The target was riboflavin kinase from Rikenellaceae, the enzyme that phosphorylates riboflavin to make FMN. Its binding site for the minibinder ran from a helix bearing exposed leucines and arginines, across polar strands and an adjoining loop, to a second hydrophobic patch nearer the N-terminus.

Target sequence: MVHKIRGKVVRGNSIGRKLGFPTANIPVAAEMPVQDGVYAAEVRVGGALYRAMVNIGTRPTVGDGAGRFAEANLFGFDGDIYGEPVAIFLLGYIRPERRFAGLDELRRQLADDRLAVIKYFNNVGL

Starting minibinder, 63 residues in four helices: SLEERVRRMSREEKELLAIFFYRNFDQGRISKEVYRKALEIFKRAGVDPELYEAGKEFLKRMQ

Predicted complex (target, then binder):
Amino acid sequence: MVHKIRGKVVRGNSIGRKLGFPTANIPVAAEMPVQDGVYAAEVRVGGALYRAMVNIGTRPTVGDGAGRFAEANLFGFDGDIYGEPVAIFLLGYIRPERRFAGLDELRRQLADDRLAVIKYFNNVGL
Amino acid sequence: SLEERVRRMSREEKELLAIFFYRNFDQGRISKEVYRKALEIFKRAGVDPELYEAGKEFLKRMQ
Repeated sequence: MVHKIRGKVVRGNSIGRKLGFPTANIPVAAEMPVQDGVYAAEVRVGGALYRAMVNIGTRPTVGDGAGRFAEANLFGFDGDIYGEPVAIFLLGYIRPERRFAGLDELRRQLADDRLAVIKYFNNVGL
Repeated sequence: SLEERVRRMSREEKELLAIFFYRNFDQGRISKEVYRKALEIFKRAGVDPELYEAGKEFLKRMQ
């Protein structure tokens, strides 16, 4: 089953807003029957479909911004999607959330995640 | 070195790495010390100054 998440891209909460990223942070219902973690996904925005790496996660808040969110990184997209309606289609589960002890470990994990998403799309005959 | 590896990344890769570090610190998956070291690496490796300054401000608020 393909799980679909719809919403508008918001700039992050008050803390994340200053990072300046046009993040595709989309609220996710706490009860949505998906595991938190990293997914291969497709994202529809502006009439186009993009391959993506999506993280489903829960943010502990410094204030009232607690909640479950989807954060999407779109491959081949370099525009501003703030305020745009988007649809996220979760396609393949890559891994659960984990803790990291150091910078190199975390850097390597990001690289591995991106490769896993690319391999996912190659393996489904795309 | 880690700094040199980050410096060689494309602008898109550097931004994604900075988001990844911020997210994992915000979610409690890396320590304050690891995040502080990451910010110093980002500064020296030429990550967008706005990202570095925002990260510094976030770190101060999470003391």

All structures and outcomes described here were computed, and none was measured.

At the start, the binder's second helix made much of the contact. Its Leu17, Phe20 and Phe21 covered a ridge formed by target Leu103, Leu106 and Leu110, while binder Arg23 and Arg29 paired with target Glu71 and Glu97, respectively. The fourth helix rested on target Ile15 and Leu19. Each variant was made from the incumbent, the best design so far, and compared with it.

Once N24M was introduced, the design became a weaker binder in the prediction. Binder Asn24, on the second helix, had nestled against target Phe100 and Leu106, and the methionine variant could not be placed reliably. Those neighbours are hydrophobic, so the trouble may have been methionine's extra length.

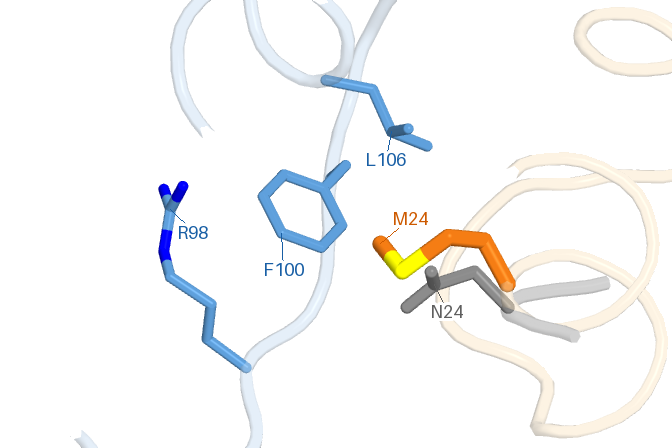
N24M laid onto the earlier pose, with the old side chain gray, the new one orange, and target Arg98, Phe100 and Leu106 blue. Here and below, any dashes link polar atoms that lie close in one sampled model; only those that persist from model to model count as bonds in the text.

According to the model, A38V likely diminished binding. Ala38, on the binder's third helix, had touched target Leu103, and with valine no dependable pose emerged. I would infer that the packing there left little room for a branched side chain.

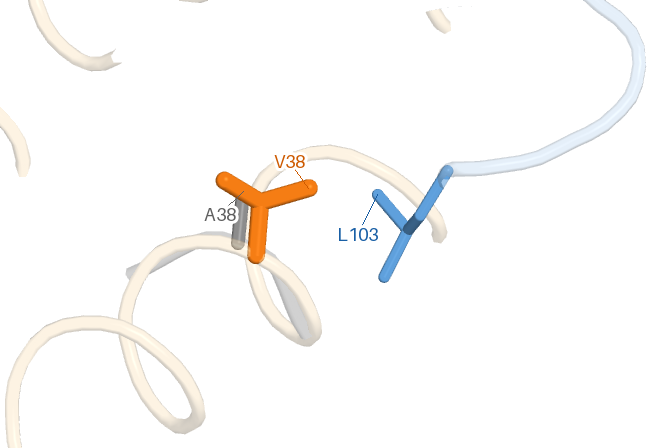
A38V beside target Leu103.

The R23S/L51F variant was built from the incumbent and was predicted to bind neither more strongly nor more weakly. Binder Ser23 replaced the salt bridge to target Glu71 with a hydrogen bond and no longer reached Asn55. On the fourth helix, Phe51 kept target Leu19 and added Ile15, but packing on target Glu97, Phe100 and Gly102 was lost elsewhere. Gains and losses may have cancelled, and the starting design stayed in place.

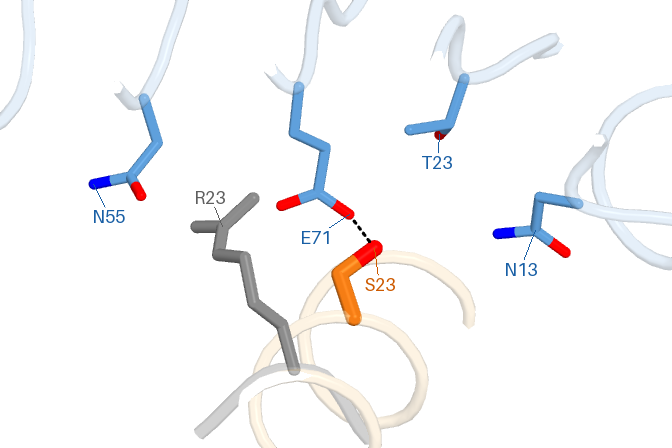
R23S with target Asn13, Thr23, Asn55 and Glu71.

With R29Y/A38R, computed binding came out weaker than for the incumbent, and the binder's position was uncertain. Its loop residue Arg29 had formed a salt bridge to target Glu97 and a backbone hydrogen bond with Phe100. Tyrosine removed that charge, while arginine at binder position 38 put bulk beside target Leu103. Either could have been responsible.

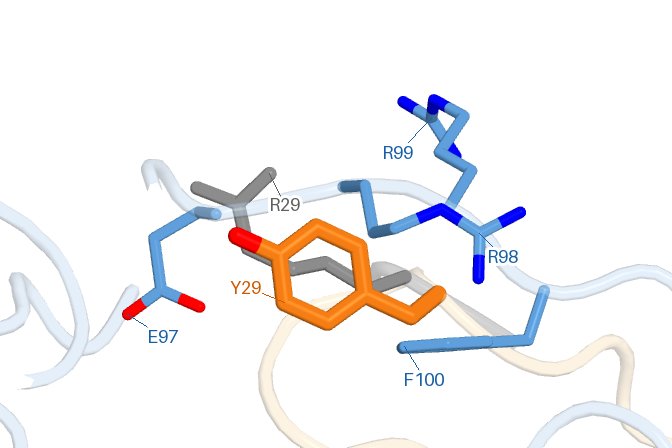
R29Y laid onto the earlier pose, with target Glu97, Arg98, Arg99 and Phe100.

Introducing V34W made for a weaker predicted binder. Val34, on the binder's third helix, had lain against target Gly102, and the variant gave no trustworthy pose. An indole may simply have been too large so near the target's backbone.

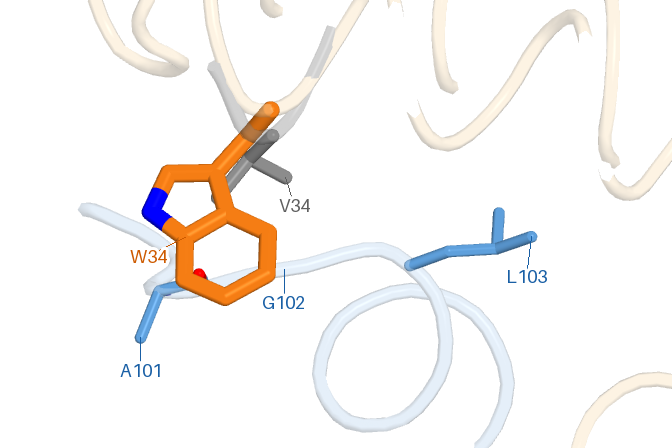
V34W near target Ala101, Gly102 and Leu103.

The model indicated that L16E/Q27A likely enhanced binding. Binder Leu16 had contacted target Asn73, whereas Glu16 lay along Leu110 and Arg114 and formed a salt bridge with the latter. Glutamate suits such a spot, offering methylenes to a leucine and a carboxylate to an arginine. Binder position 27, also on the second helix, only grazed the target before and after. Among other rearrangements, binder Arg29 gained a salt bridge to target Glu71. The new charge pairs were a plausible explanation, though neither mutation was tested alone. Both were carried forward.

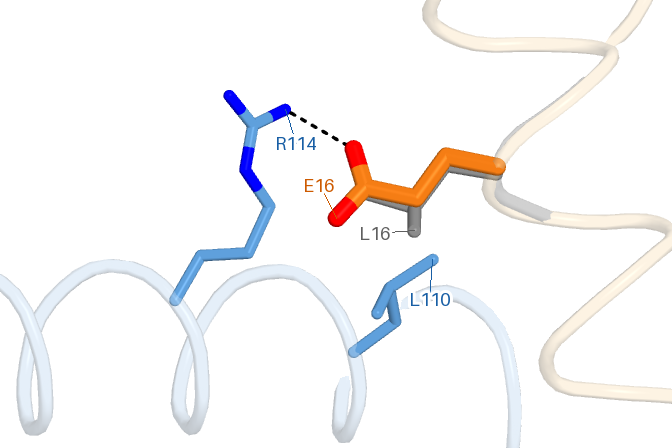
L16E with target Leu110 and Arg114, the old binder laid onto the new pose.

The D26K variant, built from this new incumbent, was by far the weaker binder in the calculation. Asp26, on the binder's second helix, had been paired with target Arg59, and with lysine no convincing complex was found. Reversing the charge probably turned an attraction into a repulsion.

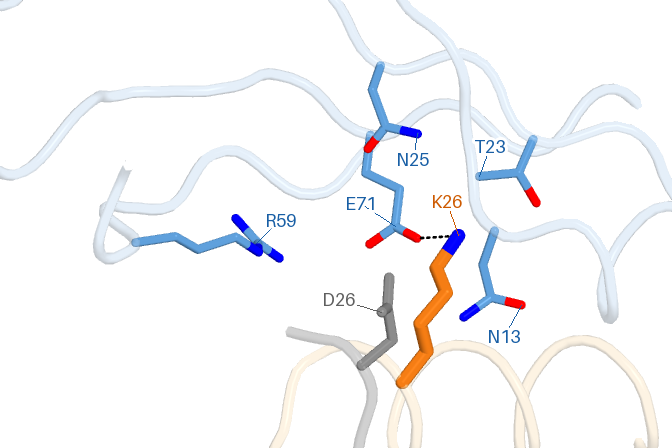
D26K among target Asn13, Thr23, Asn25, Arg59 and Glu71.

With I19Q/F58Y, predicted binding came out stronger than for the incumbent. On the second helix, Ile19 had leaned on target Phe21, whereas Gln19 hydrogen-bonded to the backbone of target Lys18 and Phe21 and touched Leu19. An amide can satisfy exposed backbone groups as a hydrocarbon cannot. On the fourth helix, Tyr58 retained the contact with target Ile15. The visible change was mostly at binder position 19, but the two contributions were not separated. This variant became the incumbent.

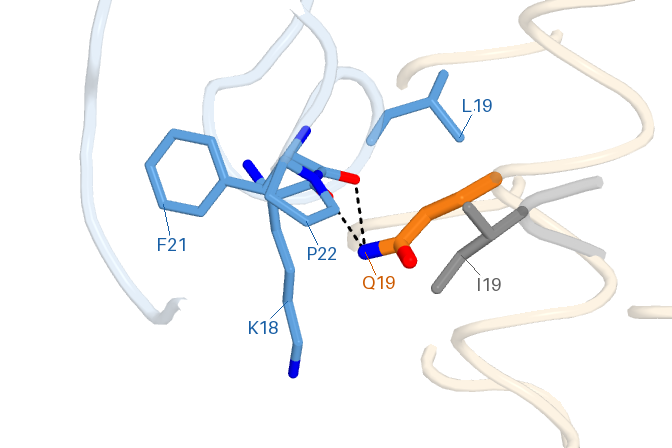
I19Q with target Lys18, Leu19, Phe21 and Pro22.

Once F21W/R29S was introduced, the design became a far weaker binder in the model, with no reliable placement. Binder Phe21 had sat on target Leu103 and Leu106, where tryptophan may have been too bulky. Serine, meanwhile, could not replace the salt bridges from binder Arg29 to target Glu71 and Glu97. The loss could have come from either mutation or both.

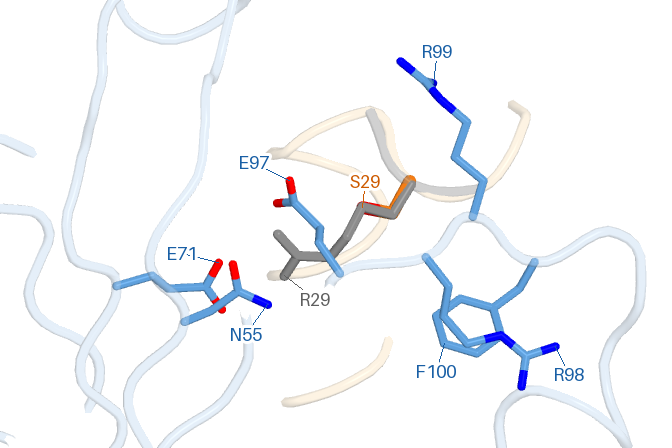
R29S laid onto the earlier pose, with target Asn55, Glu71, Glu97, Arg98, Arg99 and Phe100.

By the model's account, F21T likely enhanced binding, and by a large margin. Binder Thr21 kept the contact with target Leu106 but gave up Leu103. Around it, binder Leu17 picked up target Leu103, binder Asn24 met target Phe100, and binder Arg5 settled against target Arg107. My reading is that the aromatic ring had propped the surfaces apart, and a smaller residue let its neighbours close in. The mutation was kept.

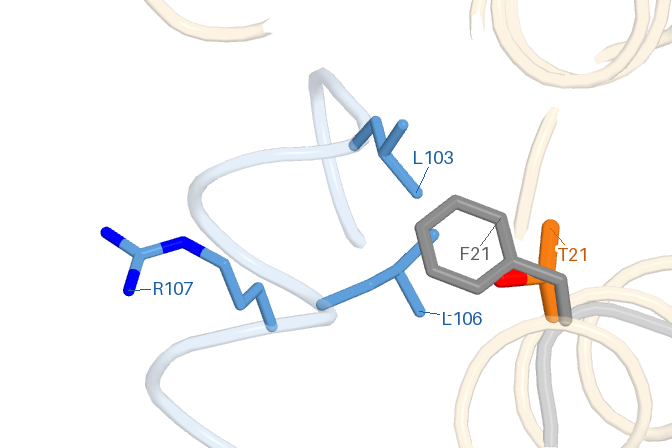
F21T facing target Leu103, Leu106 and Arg107.

The D26Y/R29W variant was made from that design and was predicted to be much the weaker binder. The salt bridges from these positions to target Arg59, Glu71 and Glu97 disappeared, and the pose shifted. Binder Tyr26 landed on target Leu110, and binder Trp29 on target Ala24, Phe77 and Ile81. This suggested that the charged pair had helped hold the binder in register, a job the new aromatic contacts did not take over.

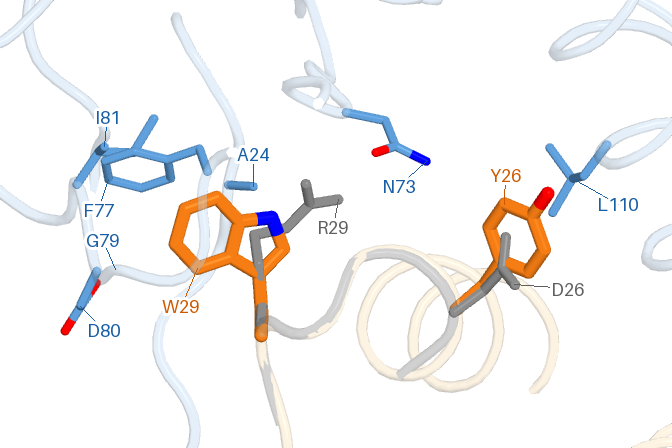
D26Y/R29W with target residues including Ala24, Phe77, Ile81 and Leu110, the old binder laid onto the new pose.

With R23K, modelled binding came out about equal to the incumbent's. Binder Arg23 had made a salt bridge to target Glu71 and a hydrogen bond to Asn73, while lysine hydrogen-bonded to target Asn55 and Asn73. These polar strands apparently accepted more than one arrangement. Arginine was retained.

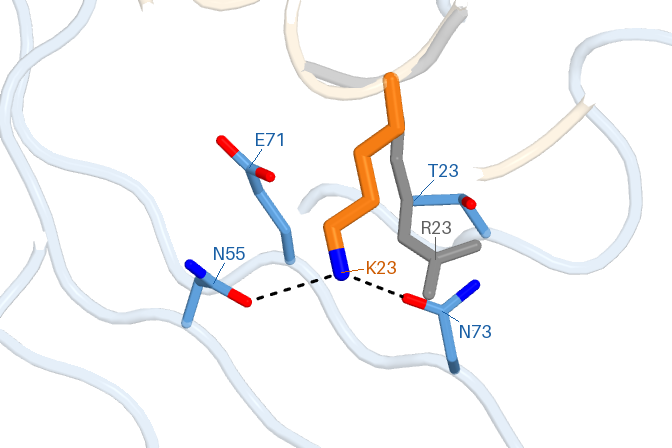
R23K with target Thr23, Asn55, Glu71 and Asn73.

Introducing L51Y left the binder neither tighter nor weaker in the prediction. Binder Leu51 had touched target Lys18 and Leu19, whereas tyrosine touched only Leu19, and binder Gln19 lost its contacts with both. The contacts did not explain why this cost nothing evident. The incumbent stood.

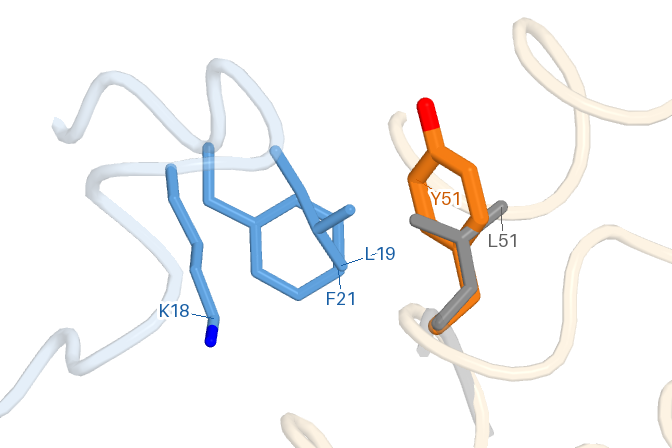
L51Y near target Lys18, Leu19 and Phe21.

The model suggested that D48M/A54F likely had no effect on binding. In the loop before the fourth helix, Met48 exchanged aspartate's salt bridge to target Lys18 for packing on target Phe21. Binder Phe54 reached target Lys18 as well as Leu19, while binder Gln19 lost its hydrogen bond to the Lys18 backbone. New packing seemed to offset lost polar contacts, and neither mutation was adopted.

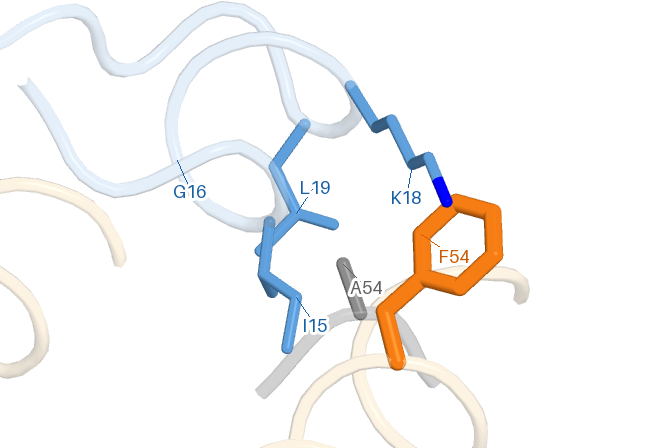
A54F with target Ile15, Gly16, Lys18 and Leu19.

The R5E/I41V variant, built from the same incumbent, was computed to be neither stronger nor weaker. Arg5, on the binder's first helix, had paired with target Asp104 while lying close to the like-charged Arg107. Glutamate still touched Arg107 but removed both the attraction and the repulsion, perhaps an even trade. On the third helix, Val41 met target Leu103 as isoleucine had. The pair was not kept.

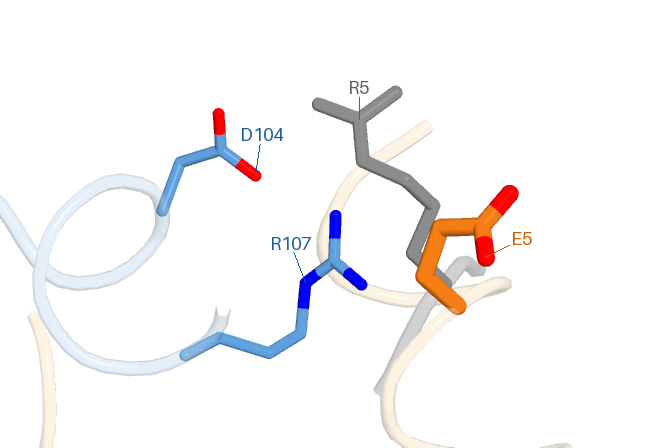
R5E beside target Asp104 and Arg107.

With A27Q/I30F, expected binding came out far weaker than for the incumbent, and the pose was unresolved. The binder's loop residue Ile30 had fitted against target Phe100 and Leu106, while its Ala27 made only glancing contact. Since glutamine had been accommodated in the starting design, I would suspect crowding by phenylalanine, although this variant could not establish that.

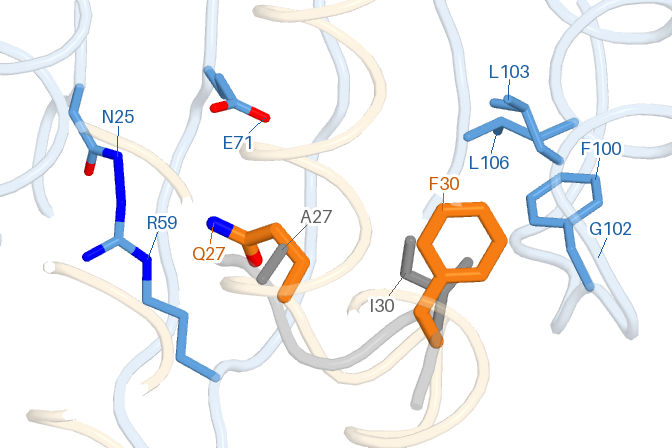
A27Q/I30F with target residues including Arg59, Glu71, Phe100 and Leu106.

Once F20I was introduced, the design became a weaker predicted binder. Binder Phe20 had spanned target Leu106 and Leu110, but isoleucine reached only Leu110, and binder Glu16 lost its packing on target Leu110 and Arg114. The ring's reach appeared useful here, in contrast to the position next door.

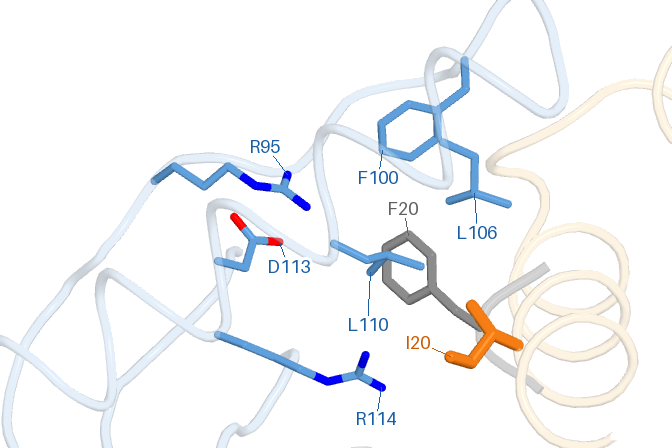
F20I with target Arg95, Phe100, Leu106, Leu110, Asp113 and Arg114.

The best design overall was therefore L16E/I19Q/F21T/Q27A/F58Y, which had a confidently modelled interface and was predicted to bind far better than the start.

Final sequence: SLEERVRRMSREEKEELAQFTYRNFDAGRISKEVYRKALEIFKRAGVDPELYEAGKEYLKRMQ

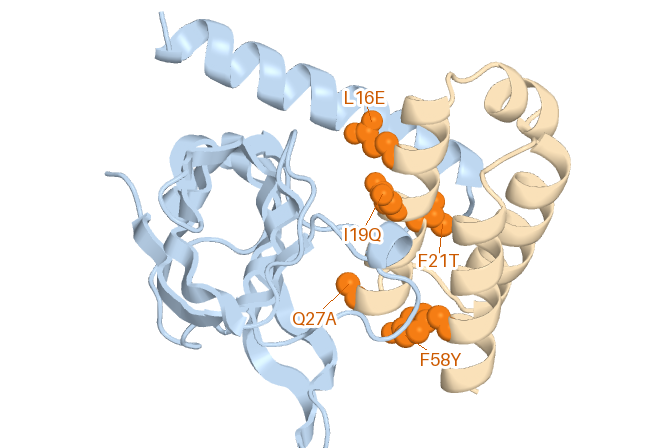
The final complex, with the target pale blue, the binder pale orange and the side chains that differ from the start as orange spheres.

Taken together, the predictions favored a binder that covered the target's Leu103, Leu106 and Leu110 with side chains of carefully matched size. On the binder, that meant leucine at 17, phenylalanine at 20 and a small threonine at 21, supported by Asn24, Ile30, Val34 and Ala38. Added bulk at 24, 34 or 38 was disfavored, and possibly at 30, where it was tested only in a pair.

Around that core, they favored complementary polar groups: binder Glu16 against target Arg114, binder Asp26 against target Arg59, binder Arg29 between target Glu71 and Glu97, and binder Gln19 on the backbone of target Lys18 and Phe21. Of these, only position 26 was probed on its own. Binder positions 5, 23, 41, 48, 51 and 54 tolerated the substitutions tried without predicted gain. The changes to avoid, by these predictions, were crowding the leucine ridge and its adjoining loop, trimming the ring at binder position 20, and giving up the charges at binder positions 26 and 29.